Variants of a minibinder against orotidine 5'-phosphate decarboxylase

The starting design was a helical, 64-residue minibinder that sat with its first and fourth helices against orotidine 5'-phosphate decarboxylase from Baumannia cicadellinicola subsp. Homalodisca coagulata. All structures and rankings here came from computed predictions of the interface, not from measurements of structure or affinity.

Target sequence: MTYDVLSAIASPIIVALDYTNISKALAFVDLISPLYCRLKIGKIMFTRFGPELIIKLQQRGFDIFLDLKYHDIPNTVAGAVSAAADLGVWMISLHAIGGEKMMAAACNALSNFGLGVPKLIAVTVLTSLSDEDLQIIGIPSTASDFAIRLAILAKNCGLDGVVCSAQEAEHIKNICGHHFTIVTPGIRLATDELGDQCRIMTVHQAQQAGVNYMVIGRPITQATKPNCRLVEILNSLKITANSVALSSN

Starting binder sequence: MSERFLKASDIAHALIVRRLLESADEEEREKFFKMSREEQEEYLIKNYKRARDVFEKYRELGLD

Folding the sequences together gives this model.
């Protein structure tokens, strides 16, 4: 009983929500189990719907990754992190490039939170940035090398983990330690052309690389039976999902 | 009906355990899992601001 529940707790899936209508977002999440996934809310939905959306999703039992990527002077980020923690979110993102003082201030803001403290995750290099883009803004490094450098800085500041690609996950785990959390965006671009089968293989590869959480968007939100899709992914990762019906029609 | 209600109650328990104990050290987790189910539920309600709301939500689902 407790063991089976803890196995479902081990789900690595974070479903990224991207709706312009709160009723459609709530209708969607009512089709899926919070045992099988957590949810990511980014700038678009948070700007549009604010804390009310977060409260409604948490009342349904979902853990929330509030992915706003805080980037500001240290006192401002500390205040934002405190506010997000007070909202009850599970995971919070900030930009590692904001530097040591900003990241240390963010960690210090959570130092007395206690049980249930949110995970503090640093975004390293945005997936849209190429090596050439980094050179243009004055960073003489490959995206991969810079991501690793930022991950080490985040670890040394006391953050819980980073957002990075699956390609860097194993290297970062080796340097930063097995307990350092790796969050990897899903293979949205690749799977859009190849469909759900390609996504399952990519999810398996990410698991083998040591990724703790995988952010997946449209392959789940646009699936005909999104809860069944979640179970399929979990089973393919050898994570036994409990067969418990959440809906009572 | 009772079986369905217990399963909904197990889901609520699991969600709150995940939220609270994920950040707990091994000593805290060991203490929790030595508690009876009733003691566990009291502990969760005491330590998680939304535990009562989550239990209530899933209780409603189990009754439908």
């Amino acid at each position: 009983m407790t063991y089976d529940v803890l196995s479902a707790i081990a789900s690595p899936i974070i479903v990224a929500l991207d709706y312009t209508n709160i009723s459609k977002a709530l209708a969607f999440v009512d089709l899926i189990s919070p045992l099988y996934c957590r949810l990511k809310i980014g700038k678009i939905m948070f700007t549009r719907f604010g804390p009310e959306l977060i409260i409604k999703l948490q009342q349904r039992g979902f853990d929330i990754f509030l992915d706003l990527k805080y980037h500001d002077i240290p006192n401002t980020v500390a205040g934002a992190v405190s506010a997000a923690a007070d909202l009850g979110v599970w995971m919070i993102s900030l930009h590692a490039i904001g530097g040591e003082k900003m990241m240390a201030a963010a960690c210090n803001a959570l130092s007395n939170f206690g049980l249930g403290v949110p995970k503090l995750i640093a975004v390293t290099v945005l997936t849209s940035l190429s090596d050439e883009d980094l050179q243009i803004i004055g960073i003489p490094s490959t995206a991969s090398d810079f991501a690793i450098r930022l991950a080490i800085l985040a670890k040394n500041c006391g953050l819980d983990g980073v957002v990075c690609s699956a390609q860097e996950a194993e290297h970062i785990k080796n340097i930063c330690g097995h307990h350092f959390t790796i969050v990897t965006p899903g293979i949205r671009l690749a799977t859009d052309e190849l469909g759900d089968q390609c996504r399952i293989m990519t999810v398996h590869q990410a698991q083998q690389a040591g990724v703790n959480y995988m952010v997946i968007g449209r392959p789940i939100t646009q699936a005909t039976k999104p809860n069944c899709r979640l179970v399929e992914i979990l089973n393919s990762l050898k994570i036994t999902a409990n067969s418990v019906a959440l809906s009572s029609n | 009906m009772s079986e369905r209600f217990l399963k909904a109650s197990d889901i609520a328990h699991a969600l709150i355990v995940r939220r609270l104990l994920e950040s707990a050290d091994e000593e805290e987790r060991e203490k929790f899992f030595k508690m009876s189910r009733e003691e566990q539920e009291e502990y969760l309600i005491k330590n998680y601001k939304r535990a009562r709301d989550v239990f209530e939500k899933y209780r409603e689902l189990g009754l439908d």

On binder helix 1, Ile11 and Leu15 covered a nonpolar patch around target Leu35, while Arg18 and Glu22 formed salt bridges with target Asp63 and Arg38, respectively. Binder Arg19 hydrogen-bonded to the backbone of target loops, and helix 4 lay along target Arg60 and Gly61. Each trial edited the best binder so far, called the reference, and was compared with it.

Trial 1. Leu15Trp and Arg18Trp altered helix 1, where Leu15 had rested on target Pro34, Leu35 and Gly61, and Arg18 had bonded to target Asp63 and the Pro34 backbone. The variant ranked far worse and could not be placed confidently on the target. Crowding by the large rings or loss of the salt bridge may have been responsible.

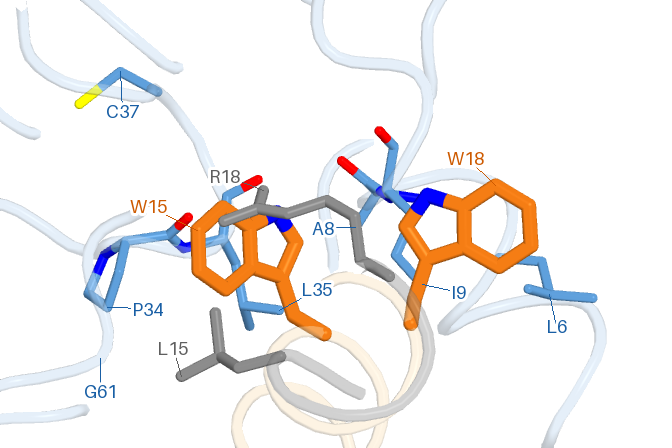
Leu15Trp and Arg18Trp overlaid on the reference pose near target Pro34, Leu35 and Gly61, with old side chains gray, new ones orange and target residues blue. These views use one predicted model apiece and draw its polar contacts as dashes; only those that persist from model to model count as bonds in the text.

Trial 2. Ser23Phe replaced a loop serine hydrogen-bonded to the backbone of target Gly116, and Val54Ile enlarged a helix 4 residue touching target Gly61. This pair ranked worse, with no reliable pose. Phenylalanine cannot make the serine's side-chain hydrogen bond, but neither edit was tested alone.

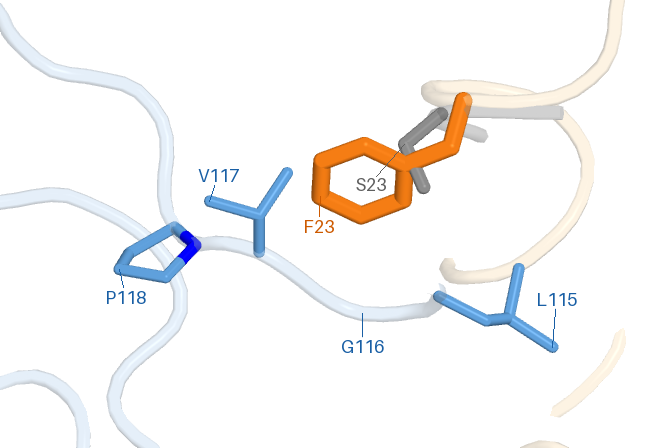
Ser23Phe beside target Leu115, Gly116, Val117 and Pro118.

Trial 3. Ile11Lys was combined with Lys49Phe. Ile11 had packed against target Leu35, Val244 and Leu246, whereas loop residue Lys49 only grazed target Asp86. The result ranked far worse, and its placement was uncertain. Introducing a charge into a nonpolar patch was a plausible cause.

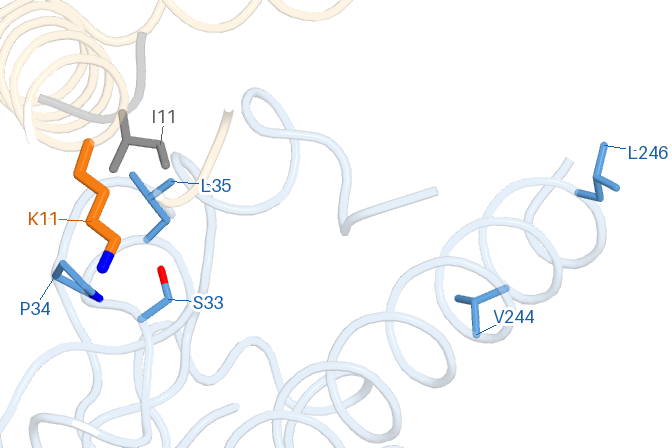
Ile11Lys among target Leu35, Val244 and Leu246.

Trial 4. Arg19Tyr and Asn47Phe were made together. Arg19 had lain against target Trp90 and bonded to the target backbone at Gly88, Val89 and Gly116, while Asn47, in helix 3, brushed target Leu115. The design ranked far worse and had no dependable pose. Tyrosine probably could not replace arginine's spread of hydrogen-bond donors.

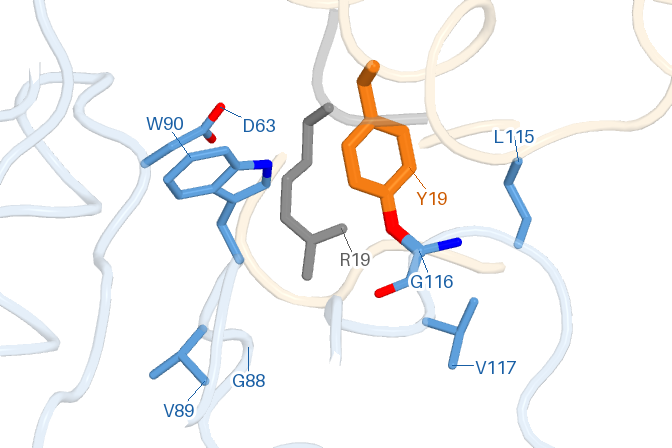
Arg19Tyr near target Gly88, Val89, Trp90 and Gly116.

Trial 5. Arg19Tyr again replaced the backbone-bonding arginine, now with Glu28Leu at a helix 2 position in slight contact with target Leu115. This too ranked far worse, without a credible placement. The repeated result pointed to the shared Arg19 edit, although it did not clear either partner.

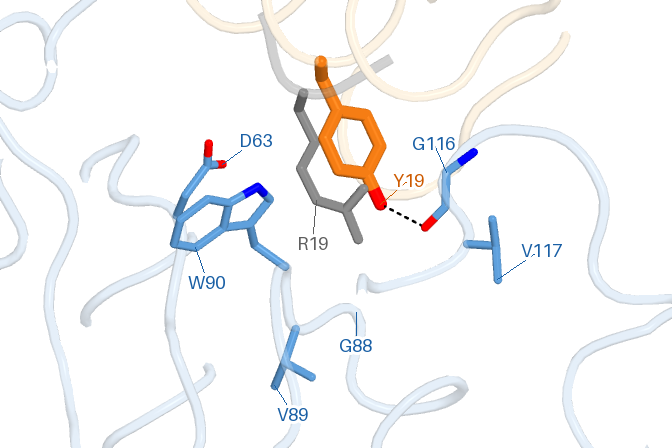
Arg19Tyr with target Asp63, Trp90 and Gly116.

Trial 6. Leu20Phe changed a helix 1 residue resting on target Leu115, and Phe33Leu changed a helix 2 residue that scarcely reached target Thr2. The ranking was worse. The pose was too uncertain to interpret, though a rigid ring may have fitted less well beside target Leu115.

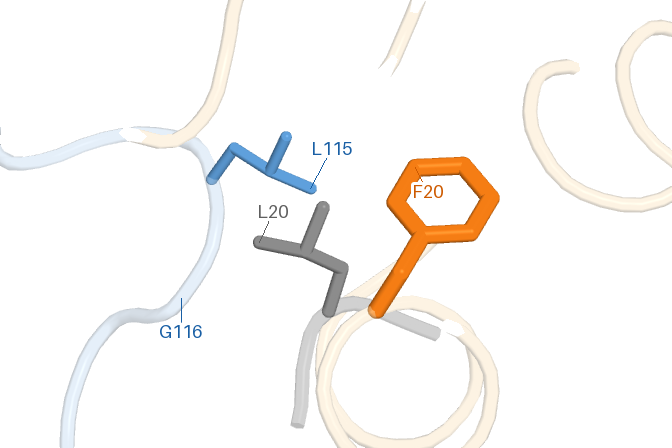
Leu20Phe next to target Leu115 and Gly116.

Trial 7. Arg18Lys shortened the side chain linking target Asp63 and the Pro34 backbone, while Asn47Leu altered a marginal contact with target Leu115. Despite keeping its charge, the variant ranked far worse and gave no trustworthy pose. This suggested that the reach and branched hydrogen bonding of arginine mattered, although Asn47Leu could have contributed.

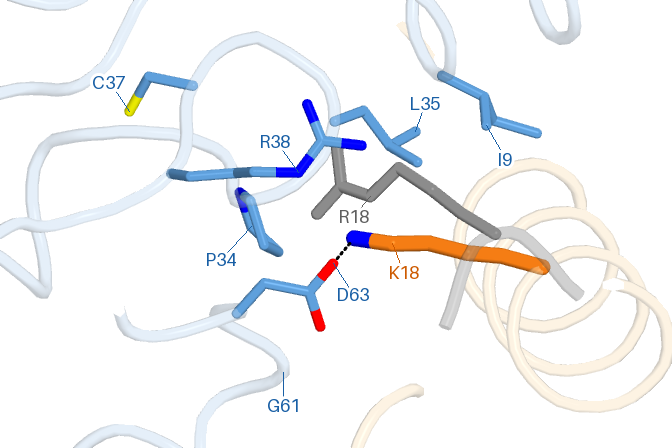
Arg18Lys near target Pro34, Arg38 and Asp63.

Trial 8. Arg50Glu and Val54Gln both lay in helix 4. Arg50 had lightly touched target Ile55, Gln58 and Leu87, and Val54 had sat against target Gly61. The combination ranked far worse, leaving the pose unresolved. Either charge reversal or a polar amide in a close packing site could have been unfavorable.

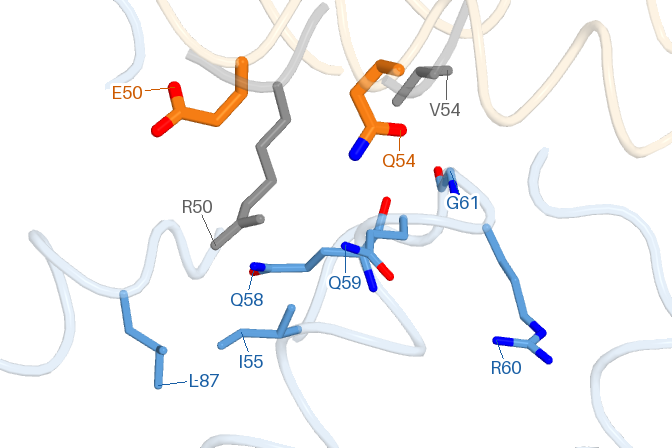
Arg50Glu and Val54Gln overlaid on the reference pose beside target Ile55, Gln58, Gly61 and Leu87.

Trial 9. Leu20Phe and Val54Ile enlarged the side chains facing target Leu115 and Gly61, respectively. Together they ranked worse, and no placement was convincing. Bulk at position 20 would fit both this result and trial 6, but the cause was not isolated.

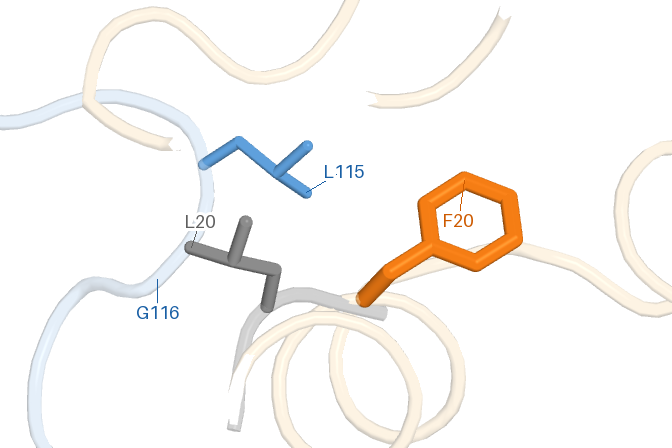
Leu20Phe with the target loop residues Leu115 and Gly116.

Trial 10. Tyr43Phe removed a hydroxyl from a helix 3 ring lying on target Leu115, and Lys57Tyr replaced a helix 4 residue that just reached target Gln59. The variant ranked far better and became the reference, carrying both edits forward. Phe43 stayed on target Leu115, Tyr57 packed against target Arg60, and binder Asp53 gained contact with target Gln59, while Ser23 lost its bond to target Gly116. An aromatic ring probably suited the target arginine better than another positive charge, though the more hydrophobic Phe43 may also have helped.

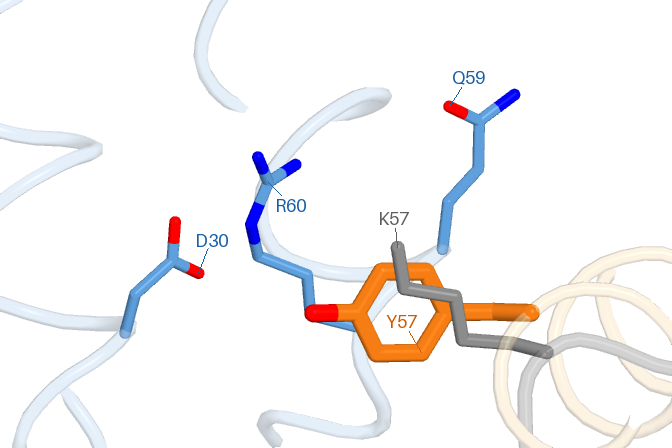
Lys57Tyr near target Asp30, Gln59 and Arg60.

Trial 11. Lys7Leu changed a loop residue with no consistent target contact, and Arg50His replaced an arginine now lying against target Ile55 and Gln58. The ranking was essentially unchanged, so the reference stayed. In a shifted pose, Leu7 still lacked a steady partner, while His50 hydrogen-bonded to target Gln58 and the Leu87 backbone. These bonds may have offset the lost packing on target Ile55.

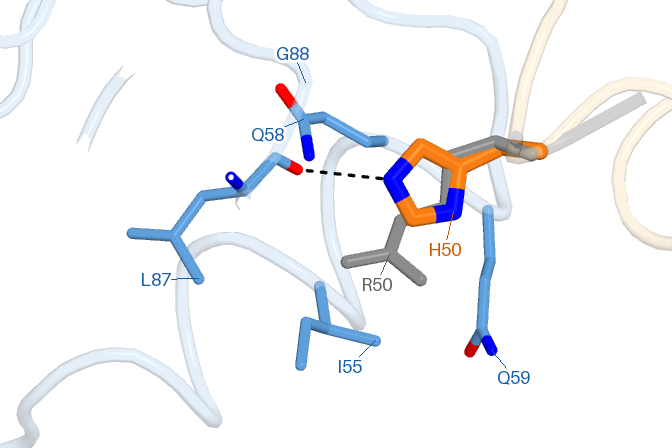
Arg50His beside target Ile55, Gln58 and Leu87.

Trial 12. Ile11Glu altered a contact with target Leu35, and Lys49Ile replaced a lysine that, in this reference, bonded to the backbone of target Asp86. The pair ranked far worse. The binder shifted, with Glu11 still on target Leu35 and Ile49 only skimming target Asp86 and Gly88, although Ser23 regained its bond to target Gly116. Charge on the nonpolar patch, as in trial 3, and the lost lysine bond were both likely costs.

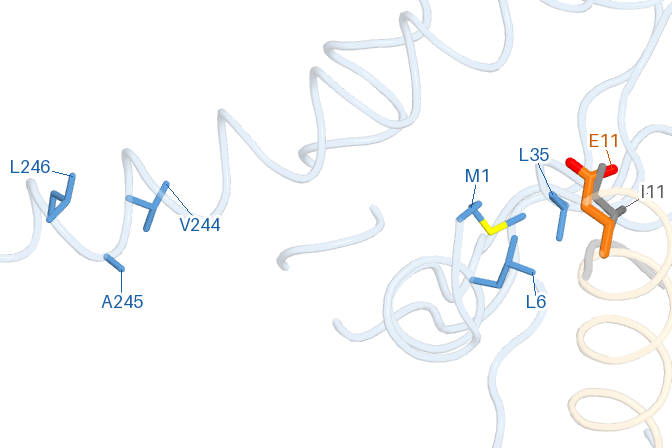
Ile11Glu among target Leu35, Val244 and Leu246.

Trial 13. Arg19Leu and Glu22Phe replaced two charged helix 1 residues. Arg19 had paired with target Asp63 besides making its backbone bonds, and Glu22 had engaged target Arg38 and Tyr213. The design ranked far worse and could not be positioned reliably. Neither new side chain could supply those polar interactions, which probably explained the decline.

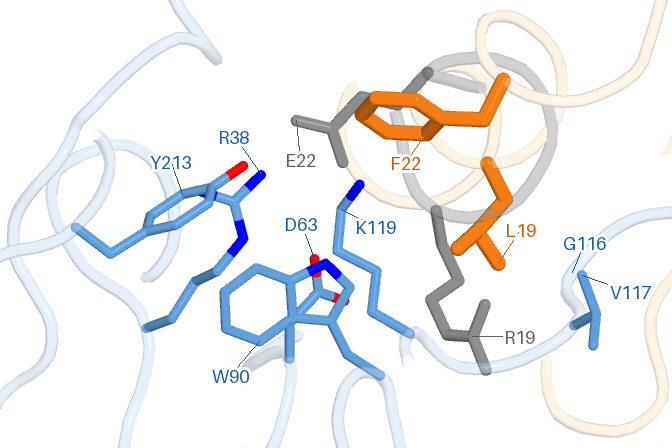
Arg19Leu and Glu22Phe near target Arg38, Asp63, Trp90 and Tyr213.

Trial 14. Tyr48Phe edited a loop residue without a stable target contact, and Asp53Ser shortened a helix 4 residue resting on target Gln59. The variant ranked about level with the reference and was not kept. As the pose moved, Phe48 met target Leu115 and Gly116, and Ser53 largely withdrew from target Gln59, which binder Tyr57 now touched. Binder Glu22 also lost its bond to target Tyr213, so gains and losses may have cancelled.

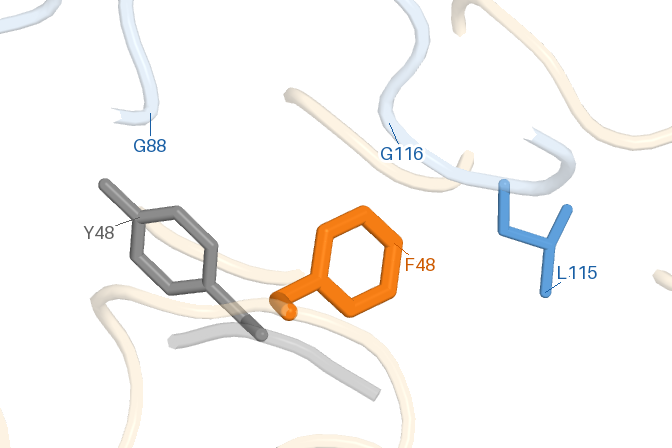
Tyr48Phe beside target Gly88, Leu115 and Gly116.

Trial 15. Leu15Phe enlarged the residue on target Pro34, Leu35 and Gly61, while Tyr57Gly removed the ring on target Arg60. A far worse ranking followed, with no secure pose. Crowding at position 15 would agree with trial 1, but glycine also gave up packing and may have loosened helix 4.

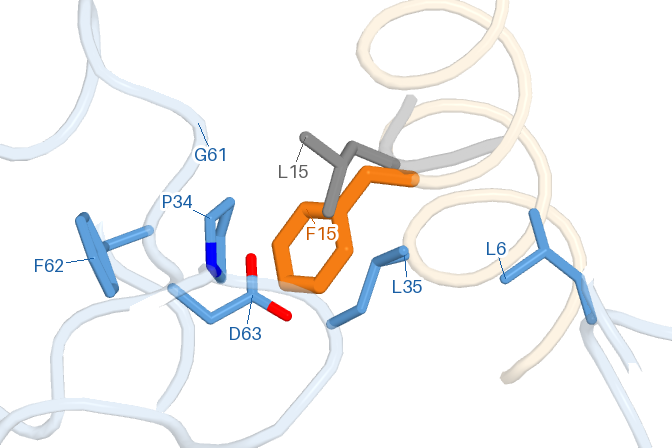
Leu15Phe near target Pro34, Leu35 and Gly61.

Trial 16. Glu28Ile replaced a residue at the fringe of target Leu115, and Val54Ile extended one now touching target Gln59 and Gly61. This variant ranked better, and both edits were kept. Each new residue retained its predecessor's contacts. Elsewhere, binder Arg18 gained a hydrogen bond to the target Leu35 backbone and Ser23 gained one to target Lys119, while Arg19 exchanged its salt bridge with target Asp63 for packing and Glu22 lost its bond to target Tyr213. The contacts did not clearly explain the gain, but the result suggested that the partners of Val54Ile had caused the declines in trials 2 and 9.

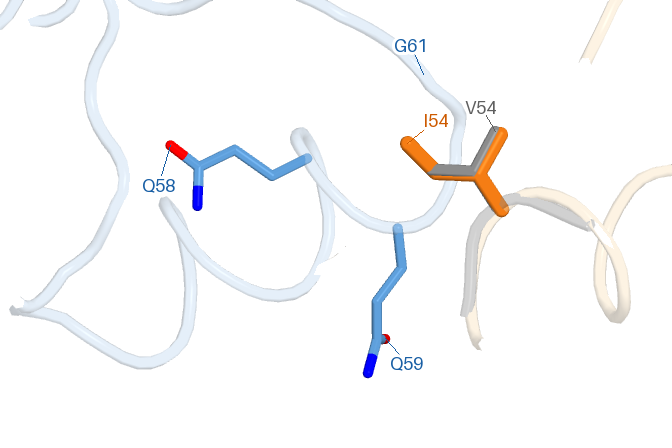
Val54Ile beside target Gln58, Gln59 and Gly61.

The best design was that of trial 16, carrying Glu28Ile, Tyr43Phe, Val54Ile and Lys57Tyr. It ranked far better than the start and had a confidently predicted interface.

Final binder sequence: MSERFLKASDIAHALIVRRLLESADEEIREKFFKMSREEQEEFLIKNYKRARDIFEYYRELGLD

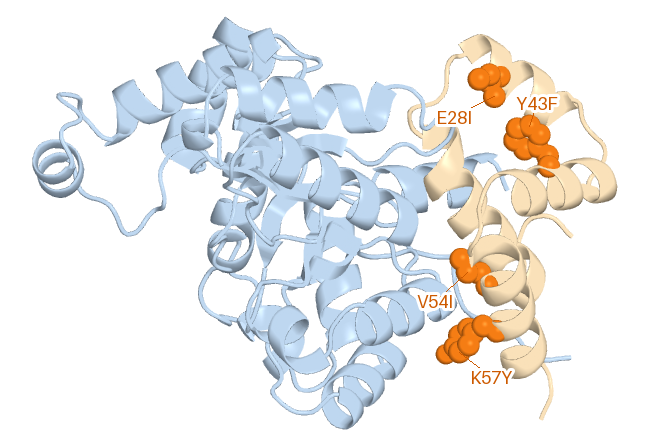
The final complex, with the target pale blue, the binder pale orange and side chains that differ from the start as orange spheres.

Because edits came in pairs, preferences at single positions remained inferences. On binder helix 1, the predictions favored aliphatic Ile11 and Leu15 on the patch around target Leu35, Arg18 and Arg19 reaching target Asp63 and nearby backbone groups, and Glu22 opposite target Arg38. On helix 4, they favored isoleucine at position 54 against target Gln59 and Gly61, and tyrosine at position 57 against target Arg60. Nonpolar Leu20 and Phe43 completed the binder's cover of target Leu115. The predictions disfavored variants with a charge at position 11, aromatic bulk at positions 15, 20 or 23, or a substitute for Arg18 or Arg19, even lysine at position 18.